Mutating an antibody Fv against an archaeal plasmid stabilization protein

The target is a plasmid stabilization system protein from Archaeoglobaceae: MNEVLLHKRVVKFLDKLDKRRKESILKVLKSLENFPLIRADIKKIGNRTYRMRTGDLRIIFDYIKDEDKIFVKLVDFRGKVYKKM

The starting Fv, with VH and VL each numbered sequentially: VH: DVQLQESGPSLVKPSQTLSLTCSVTGDSIKNKLNSWIRKFPGNRLEYMGYVDSDDDTYYNPSLKSRISITRDTSKNQYYLDLNSVTTEDTATYYCANGNLDYWGQGTLVTVSA VL: DIVLTQSPATLSVTPGNSVSLSCRASQSVGNYFHWYQQKSHESPRLLIKYVSERNSGIPSRFSGSGSGTDFTLSINSVETEDFGMYFCQQSYSRRVTFGGGTKLEIK

Folding the sequences together gives this model.
């Protein structure tokens, strides 16, 4: 099982959500403890960096396999358009 | 759709190396985890191990001195080598994706003098 | 090793009746627990993932339940195509293990 660690910006993102949505997302993040065996939409996007998509979420994480650690770098909503442009 | 197909000899003599190929179509193995499983007579399943997207491996400790799992991403294939086989290695061998959602048809390998 | 013990070894049932298959783990596996079906001359097919989630295309007569160490696969109103072997599997550990199987056969 991997230790799942959250970047401070992920913690801040979660703290802005209502309690029910925060708890739902935390369950999804906890499931990364079982990576790479987890049954989820996950693609490798860099040397040790992966993207998970589930429901309306996009999750970017590093897998530090020598230490059995997952470092979650970003959580945002899929389909969120940068309103700039 | 993803399809997996095992190939290799159906008969191997004791003390030889059992070598199998898994050919994958419908998706690339490059960024995936790729597994081997075997089913003994009497319906016992054994997870043998995997090769990951970095060519790092995990091997079942019961096999680790005898097993090698490798891949060739240019051919979209991965391989099982099992050294120093005995009649106890007679089984149906399956390749499967990393989360074991998709399995090949399986190939029976008999180890016999 | 995490040992998965399936019972019964063989279960005879008349089509139309309902059955339950048991699997017990030697230690807690959380929800990292799955069920497979293997019919004669076929590869294993994933039925239920994460204790209770039906895989795509699996009929609703299949359901899973349990937690920790005790898990059950239920088949409501068994159909003739359901006969075959059923295996439980844990993915809590990278050393994946399977149960010994339950043979579901016509009575």
């Amino acid at each position: 099982m991997n230790e799942v660690l959250l970047h401070k910006r992920v913690v801040k993102f979660l703290d802005k959500l209502d309690k029910r949505r925060k708890e739902s997302i935390l369950k999804v993040l906890k499931s990364l403890e079982n990576f790479p065996l987890i049954r989820a939409d996950i693609k490798k996007i860099g040397n040790r960096t992966y993207r998970m998509r589930t429901g309306d979420l996009r999750i970017i994480f590093d897998y530090i396999k020598d230490e059995d650690k997952i470092f979650v770098k970003l959580v945002d909503f899929r389909g969120k358009v940068y309103k700039k442009m | 759709d993803v399809q997996l197909q095992e190939s290799g000899p159906s008969l191997v003599k004791p003390s030889q190396t059992l070598s199998l190929t898994c050919s994958v179509t419908g998706d690339s193995i490059k960024n995936k985890l790729n597994s081997w499983i075997r089913k003994f007579p009497g319906n016992r399943l054994e997870y043998m191990g995997y090769v990951d997207s970095d060519d790092d491996t995990y091997y079942n400790p019961s096999l680790k001195s005898r097993i090698s799992i490798t891949r060739d991403t240019s051919k979209n294939q991965y391989y099982l080598d099992l050294n120093s086989v005995t009649t106890e290695d007679t089984a149906t061998y399956y390749c499967a994706n990393g989360n074991l959602d998709y399995w090949g048809q399986g190939t029976l390998v008999t180890v016999s003098a | 090793d995490i040992v998965l013990t399936q019972s019964p070894a063989t279960l005879s049932v008349t089509p139309g009746n309902s059955v339950s298959l048991s699997c017990r783990a030697s230690q807690s596996v959380g929800n990292y627990f799955h069920w497979y079906q293997q019919k004669s001359h076929e590869s294993p097919r994933l039925l239920i993932k994460y204790v209770s989630e039906r895989n795509s295309g699996i009929p609703s007569r299949f359901s899973g339940s349990g937690s920790g160490t005790d898990f059950t696969l239920s088949i409501n109103s068994v159909e003739t195509e359901d006969f075959g072997m059923y295996f439980c599997q844990q993915s809590y550990s990278r050393r994946v293990t399977f149960g010994g199987g339950t043979k579901l056969e016509i009575k």

All structures and binding effects here are computed, and none is measured.

1. Problem: VL Tyr50 lies against target Arg39 and hydrogen bonds to its backbone, while VL Tyr92 rests on target Met1. What follows from VL Tyr50 to Thr with VL Tyr92 to Glu? Solution: A large predicted loss, so the starting design remains the parent, the best design so far. The variant cannot be placed reliably on the target. Removing aromatic surface is a likely cause, though either mutation could be responsible.

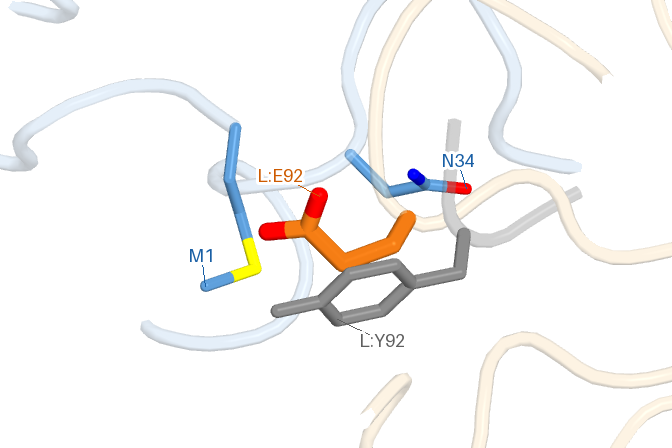
VL Tyr92 to Glu near target Met1 and Asn34, with the old side chain gray, the new one orange and target residues blue. Throughout, dashed lines are the polar contacts of just the one model drawn; the text follows the consensus of the predictions, so the two can differ.

2. Problem: VL Tyr32 contacts target Met1, Glu33 and Asn34, hydrogen bonding to Glu33, and VL Arg94 grazes target Leu37. How does VL Tyr32 to Asn with VL Arg94 to Tyr fare? Solution: The modelled interaction gets much weaker, and the parent stays. No dependable structure emerges. Asn may be too short to replace the ring's contacts, but its effect is not isolated.

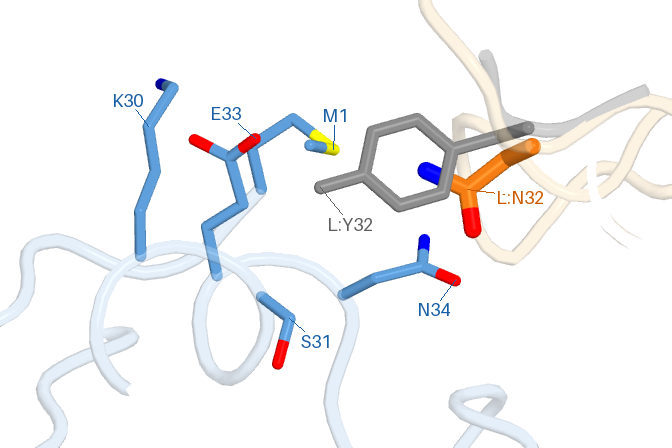
VL Tyr32 to Asn, overlaid on the parent's pose, near target Met1, Glu33 and Asn34.

3. Problem: VH Asp101 forms a salt bridge with target Arg39, which also touches the framework residue VL Lys49. What do VH Asp101 to Arg and VL Lys49 to Trp do? Solution: The pair is computed to be unfavorable and is dropped. Its contacts are uncertain. The reversed charge could repel target Arg39, and the bulky Trp could crowd it.

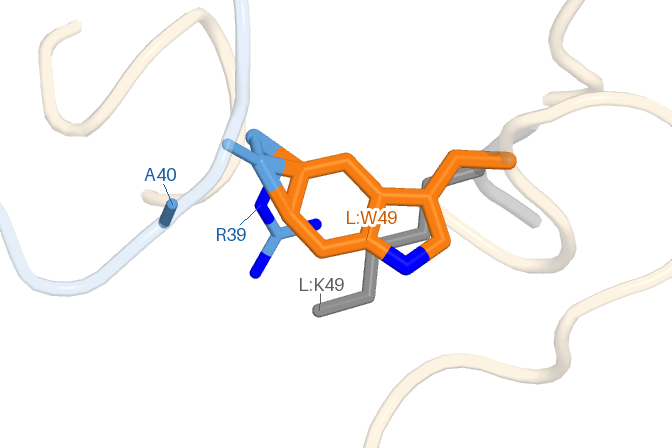
VL Lys49 to Trp beside target Arg39 and Ala40.

4. Problem: VH Asp101 pairs with target Arg39, and the backbone of VL Ser91 hydrogen bonds to target Asn34. What comes of VH Asp101 to Pro with VL Ser91 to Lys? Solution: The variant is far inferior by the score, leaving the parent in place. Its binding geometry is unresolved. Removing an acid while adding a positive charge plausibly makes the surroundings less hospitable to target Arg39.

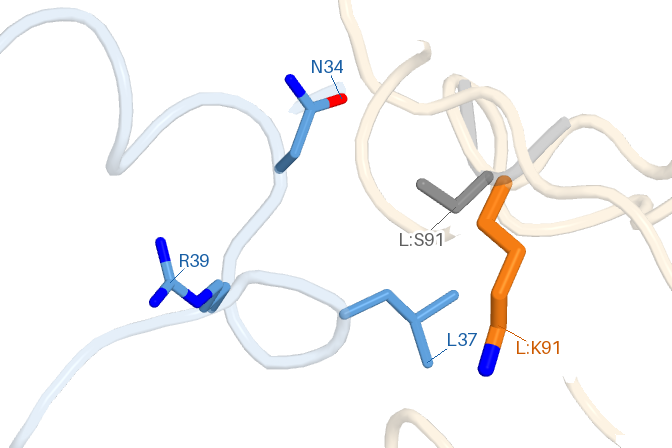
VL Ser91 to Lys with target Asn34, Leu37 and Arg39.

5. Problem: VH Asn99, in CDR-H3, sits against target Arg39 and hydrogen bonds to it through its own backbone. What is the effect of VH Asn99 to Pro? Solution: A predicted gain, and this variant becomes the parent. Pro keeps both the packing and the backbone bond, so the contacts do not explain the difference. Its ring may hold the loop in a shape suited to target Arg39.

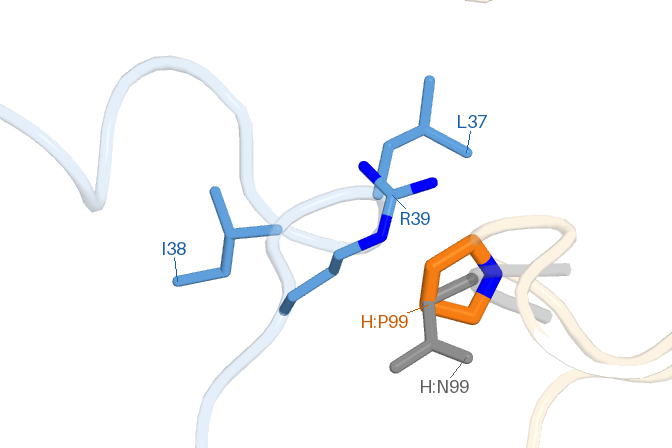
VH Asn99 to Pro beside target Leu37, Ile38 and Arg39.

6. Problem: VH Pro99 now supplies that packing and backbone bond to target Arg39. How does VH Pro99 to Leu compare? Solution: The variant is expected to be a weaker binder, so Pro stays. Leu retains both interactions and also reaches target Leu37 and Ile38. The wider contact apparently fails to repay the cost of a larger side chain or a looser loop.

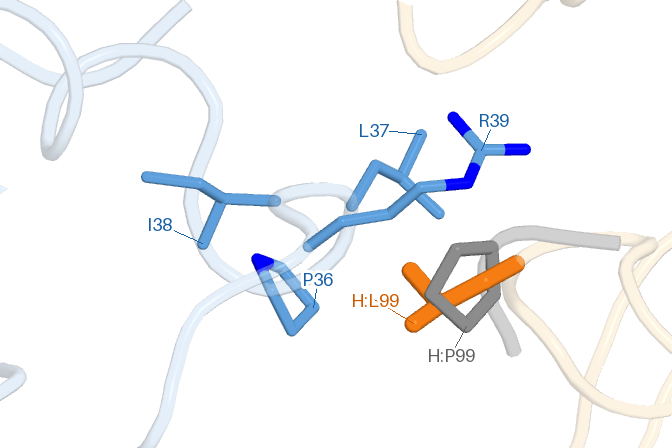
VH Pro99 to Leu among target Pro36, Leu37, Ile38 and Arg39.

7. Problem: With VH Pro99 still lying against target Arg39, what does VH Pro99 to Phe do? Solution: The modelled interaction gets far weaker, and Pro is retained. The complex has no reliable arrangement. Taken with Leu, this suggests that the site tolerates added bulk poorly.

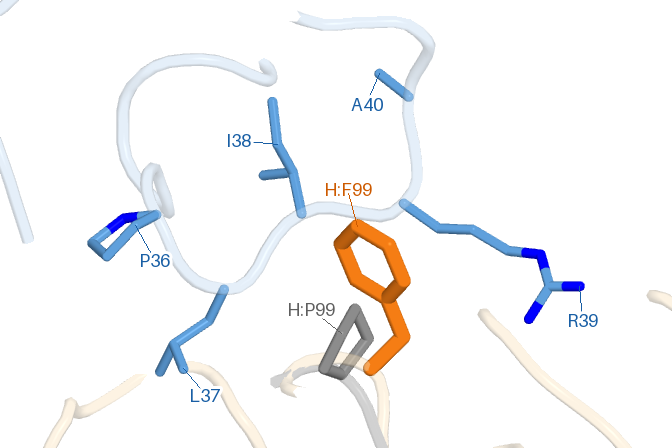
VH Pro99 to Phe alongside target Pro36 through Ala40.

8. Problem: VH Asp56 makes a salt bridge with target Lys65, and VH Pro99 contacts target Arg39. What follows from VH Asp56 to Glu with VH Pro99 to Glu? Solution: The predicted loss is large, and neither mutation is kept. New contacts cannot be assigned. Losing the rigid Pro may matter, as may lengthening the acid that faces target Lys65.

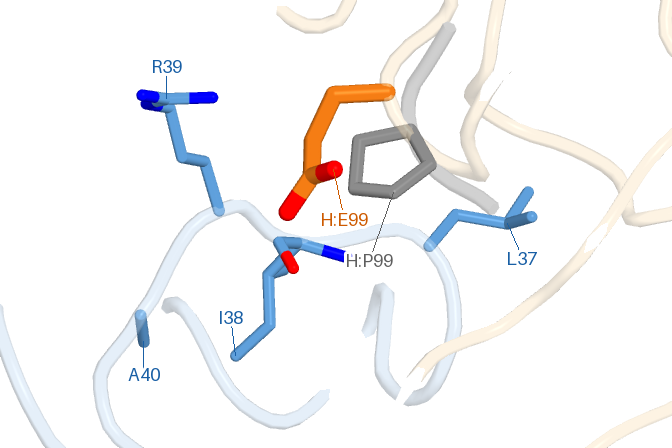
VH Pro99 to Glu near target Leu37 through Ala40.

9. Problem: VL Tyr32 covers target Met1, Glu33 and Asn34 and hydrogen bonds to Glu33, while VL Val96 brushes target Leu37. How does VL Tyr32 to Phe with VL Val96 to Thr fare? Solution: Though conservative, the pair is computed to be strongly unfavorable, and the parent stands. No trustworthy placement is found. Phe lacks the hydroxyl that probably bonds to target Glu33, and Thr puts a polar group near target Leu37, so either could contribute.

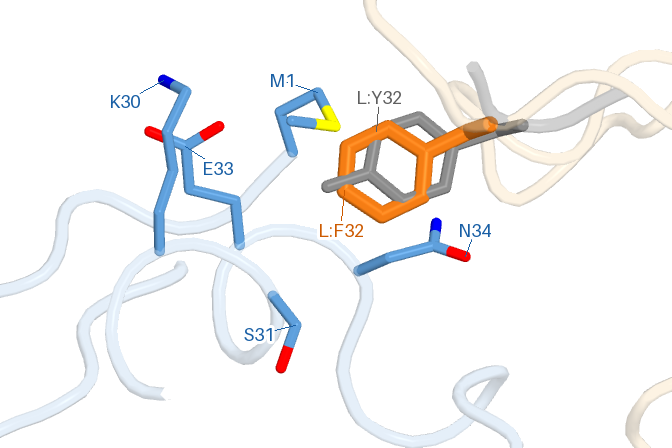
VL Tyr32 to Phe with target Met1, Glu33 and Asn34.

10. Problem: VH Asp52 forms a salt bridge with target Lys65, and the VL Ser91 backbone bonds to target Asn34. What do VH Asp52 to Glu and VL Ser91 to Asn do? Solution: The result is expected to be a much weaker binder and is set aside. Its docking is uncertain. Both variants that enlarge VL Ser91 fare badly, which hints at limited room, but each carries another mutation.

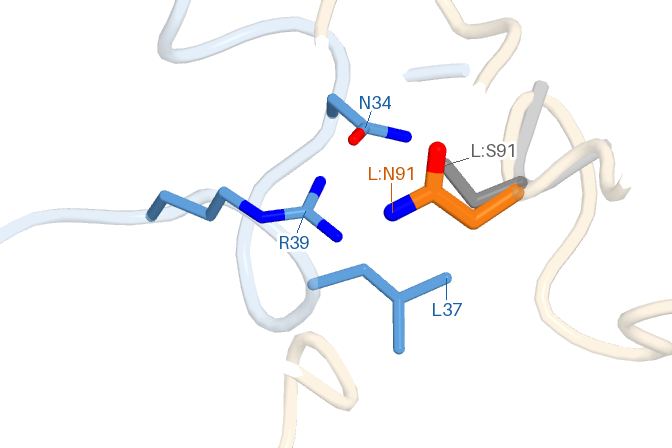
VL Ser91 to Asn near target Asn34, Leu37 and Arg39.

11. Problem: VL Ser93, in CDR-L3, makes only glancing contact with target Leu37. What is the effect of VL Ser93 to Phe? Solution: This mutation alone brings a large predicted loss, so Ser stays. There is no dependable structure, and the old contact is too slight to explain the result. A large ring might collide with the target or distort the loop.

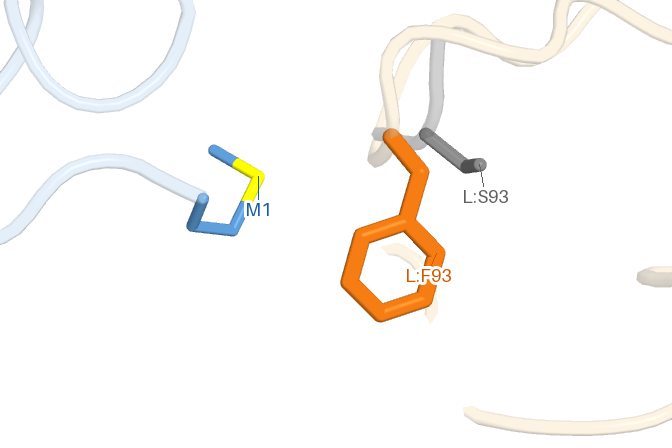
VL Ser93 to Phe beside target Met1.

12. Problem: VH Asn31 touches target Lys44 in the starting design, but in the parent neither it nor VL Arg95 has a consistent target contact. What comes of VH Asn31 to Asp with VL Arg95 to Ser? Solution: The modelled interaction gets stronger, and both mutations enter the parent. VH Asp31 just reaches target Lys44, while VL Ser95 has no regular partner. Each mutation makes the binder more negative, which may suit this Lys- and Arg-bearing surface, but their shares are unknown.

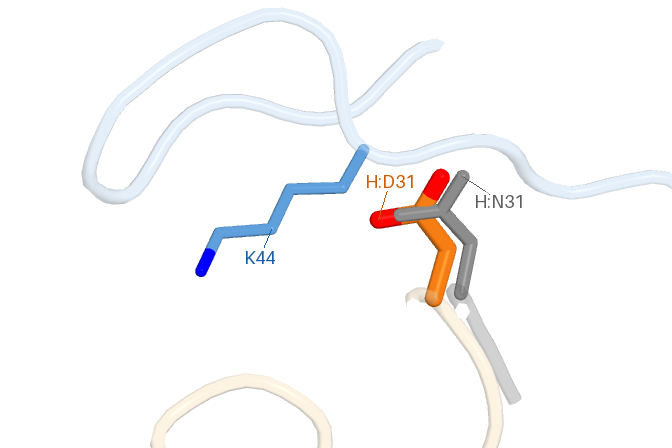
VH Asn31 to Asp beside target Lys44.

13. Problem: VH Tyr50 lightly touches target Pro36 and Leu37. How does VH Tyr50 to Phe compare? Solution: The two are about level by the score, and the parent keeps Tyr. Phe makes no lasting target contact, and a salt bridge between VL Arg94 and target Asp68 disappears. Neither the hydroxyl nor that bridge seems to contribute much in this parent.

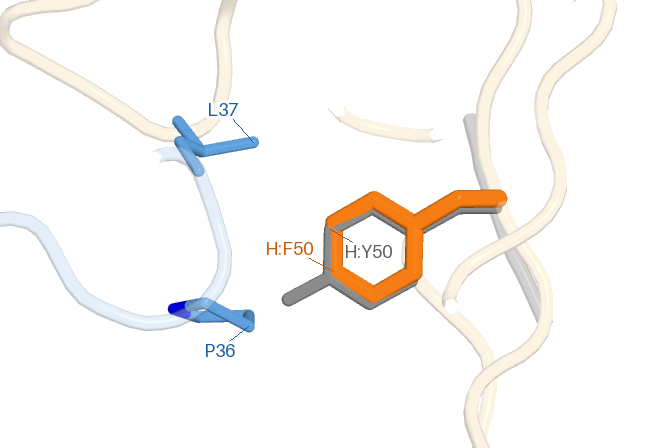
VH Tyr50 to Phe with target Pro36 and Leu37.

14. Problem: VH Gly98 skims target Leu37, and VH Asp101 lies against target Arg39 in a salt bridge. What follows from VH Gly98 to Val with VH Asp101 to Gln? Solution: A predicted loss, so the parent is unchanged. Both new residues only graze target Arg39. VH Pro99 gains contact with target Leu37, and VL Arg94 loses its bridge to target Asp68. Leaving target Arg39 without its acid is a likely cause, although Val could also strain the loop.

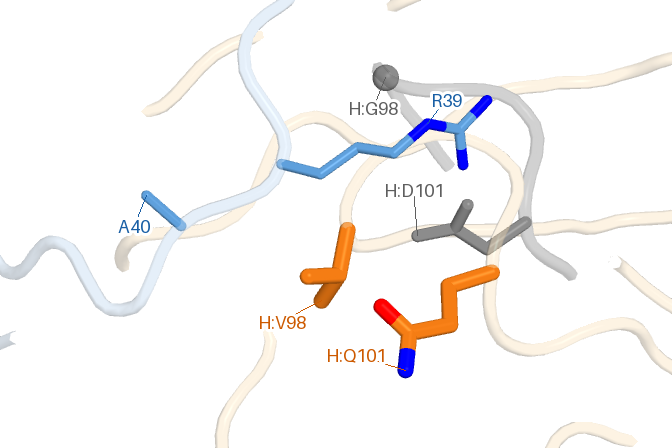
VH Asp101 to Gln and VH Gly98 to Val near target Arg39 and Ala40.

15. Problem: VL Arg94 forms a salt bridge with target Asp68. What does VL Arg94 to Lys do? Solution: Predicted binding is essentially unchanged, and Arg stays. Lys keeps the charge but only brushes target Leu37 and Asp68, again suggesting that the bridge is dispensable.

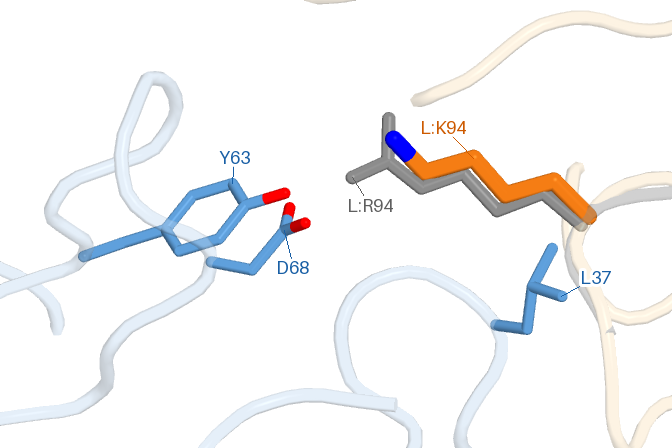
VL Arg94 to Lys with target Leu37, Tyr63 and Asp68.

16. Problem: VH Ser53 has faint contact with target Lys44 and Tyr50, while VH Pro99 holds target Arg39 by packing and a backbone bond. How does VH Ser53 to Asn with VH Pro99 to Asp fare? Solution: It is far inferior by the score and is discarded. The interface cannot be modelled with confidence. As in round 8, an acid near target Arg39 may be a poor exchange for Pro, though the accompanying mutation could share the blame.

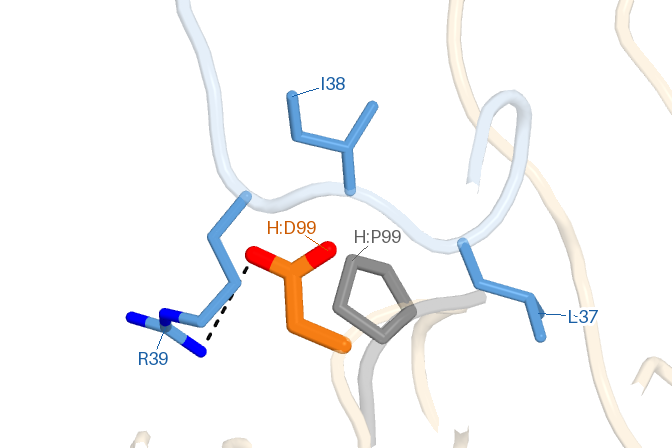
VH Pro99 to Asp beside target Leu37, Ile38 and Arg39.

17. Problem: VH Asp52 makes a salt bridge with target Lys65, and VH Tyr58 has no persistent target contact. What comes of VH Asp52 to Tyr with VH Tyr58 to Phe? Solution: The pair is computed to be favorable, and both mutations are kept. VH Tyr52 settles against target Phe35 and Pro36, while VH Phe58 remains unengaged. VH Tyr50 now rests on target Pro36, and VH Asp31 contacts target Lys43 and hydrogen bonds to the backbone of target Lys44. The bridges from VH positions 52 and 54 to target Lys65 are lost. Nonpolar packing plausibly outweighs those ion pairs, although VH Tyr52 is never tested alone.

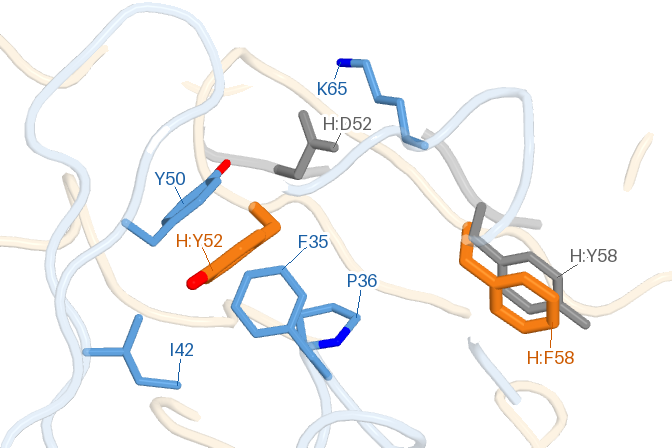
VH Asp52 to Tyr and VH Tyr58 to Phe with target Phe35, Pro36 and Lys65.

The best design comes from round 17 and is expected to be a much stronger binder than the start. It carries VH Asn31 to Asp, VH Asp52 to Tyr, VH Tyr58 to Phe, VH Asn99 to Pro and VL Arg95 to Ser.

Its sequence: VH: DVQLQESGPSLVKPSQTLSLTCSVTGDSIKDKLNSWIRKFPGNRLEYMGYVYSDDDTFYNPSLKSRISITRDTSKNQYYLDLNSVTTEDTATYYCANGPLDYWGQGTLVTVSA VL: DIVLTQSPATLSVTPGNSVSLSCRASQSVGNYFHWYQQKSHESPRLLIKYVSERNSGIPSRFSGSGSGTDFTLSINSVETEDFGMYFCQQSYSRSVTFGGGTKLEIK

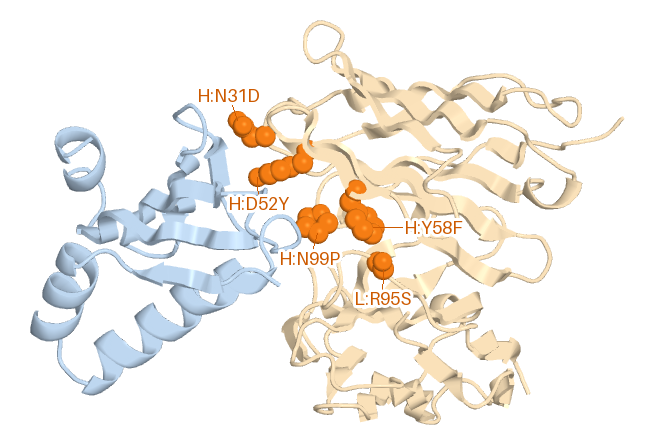
The final complex, with the target pale blue, the binder pale orange and side chains that differ from the start as orange spheres.

The predictions favor a binder that surrounds target Arg39 with both chains. VH Asp101 supplies the opposite charge, and VH position 99 adds a backbone hydrogen bond, with compact, rigid Pro the best residue tried there. VL His34, Tyr36 and Tyr50 provide hydrogen bonds from polar rings, and VL Lys49 lies alongside.

Around this center, the models favor aromatic side chains. VH Tyr50 and Tyr52, with VH Leu33, cover the nonpolar stretch from target Phe35 to Leu37. VL Tyr32 and Tyr92 meet target Met1, and the former also bonds to target Glu33. Acids at VH positions 31 and 54 appear to suit target Lys44. Small residues seem preferable at VL position 93 and, less certainly, at VL position 91, whose backbone bonds to target Asn34.

The predictions argue against bulk at VH position 99 or VL position 93. On the weaker evidence of paired mutations, they also discourage acids at VH position 99, removing the charge of VH Asp101, and replacing the contacting VL tyrosines. Salt bridges to target Asp68 and Lys65 appear less important, and those to Lys65 may be worth trading for aromatic packing.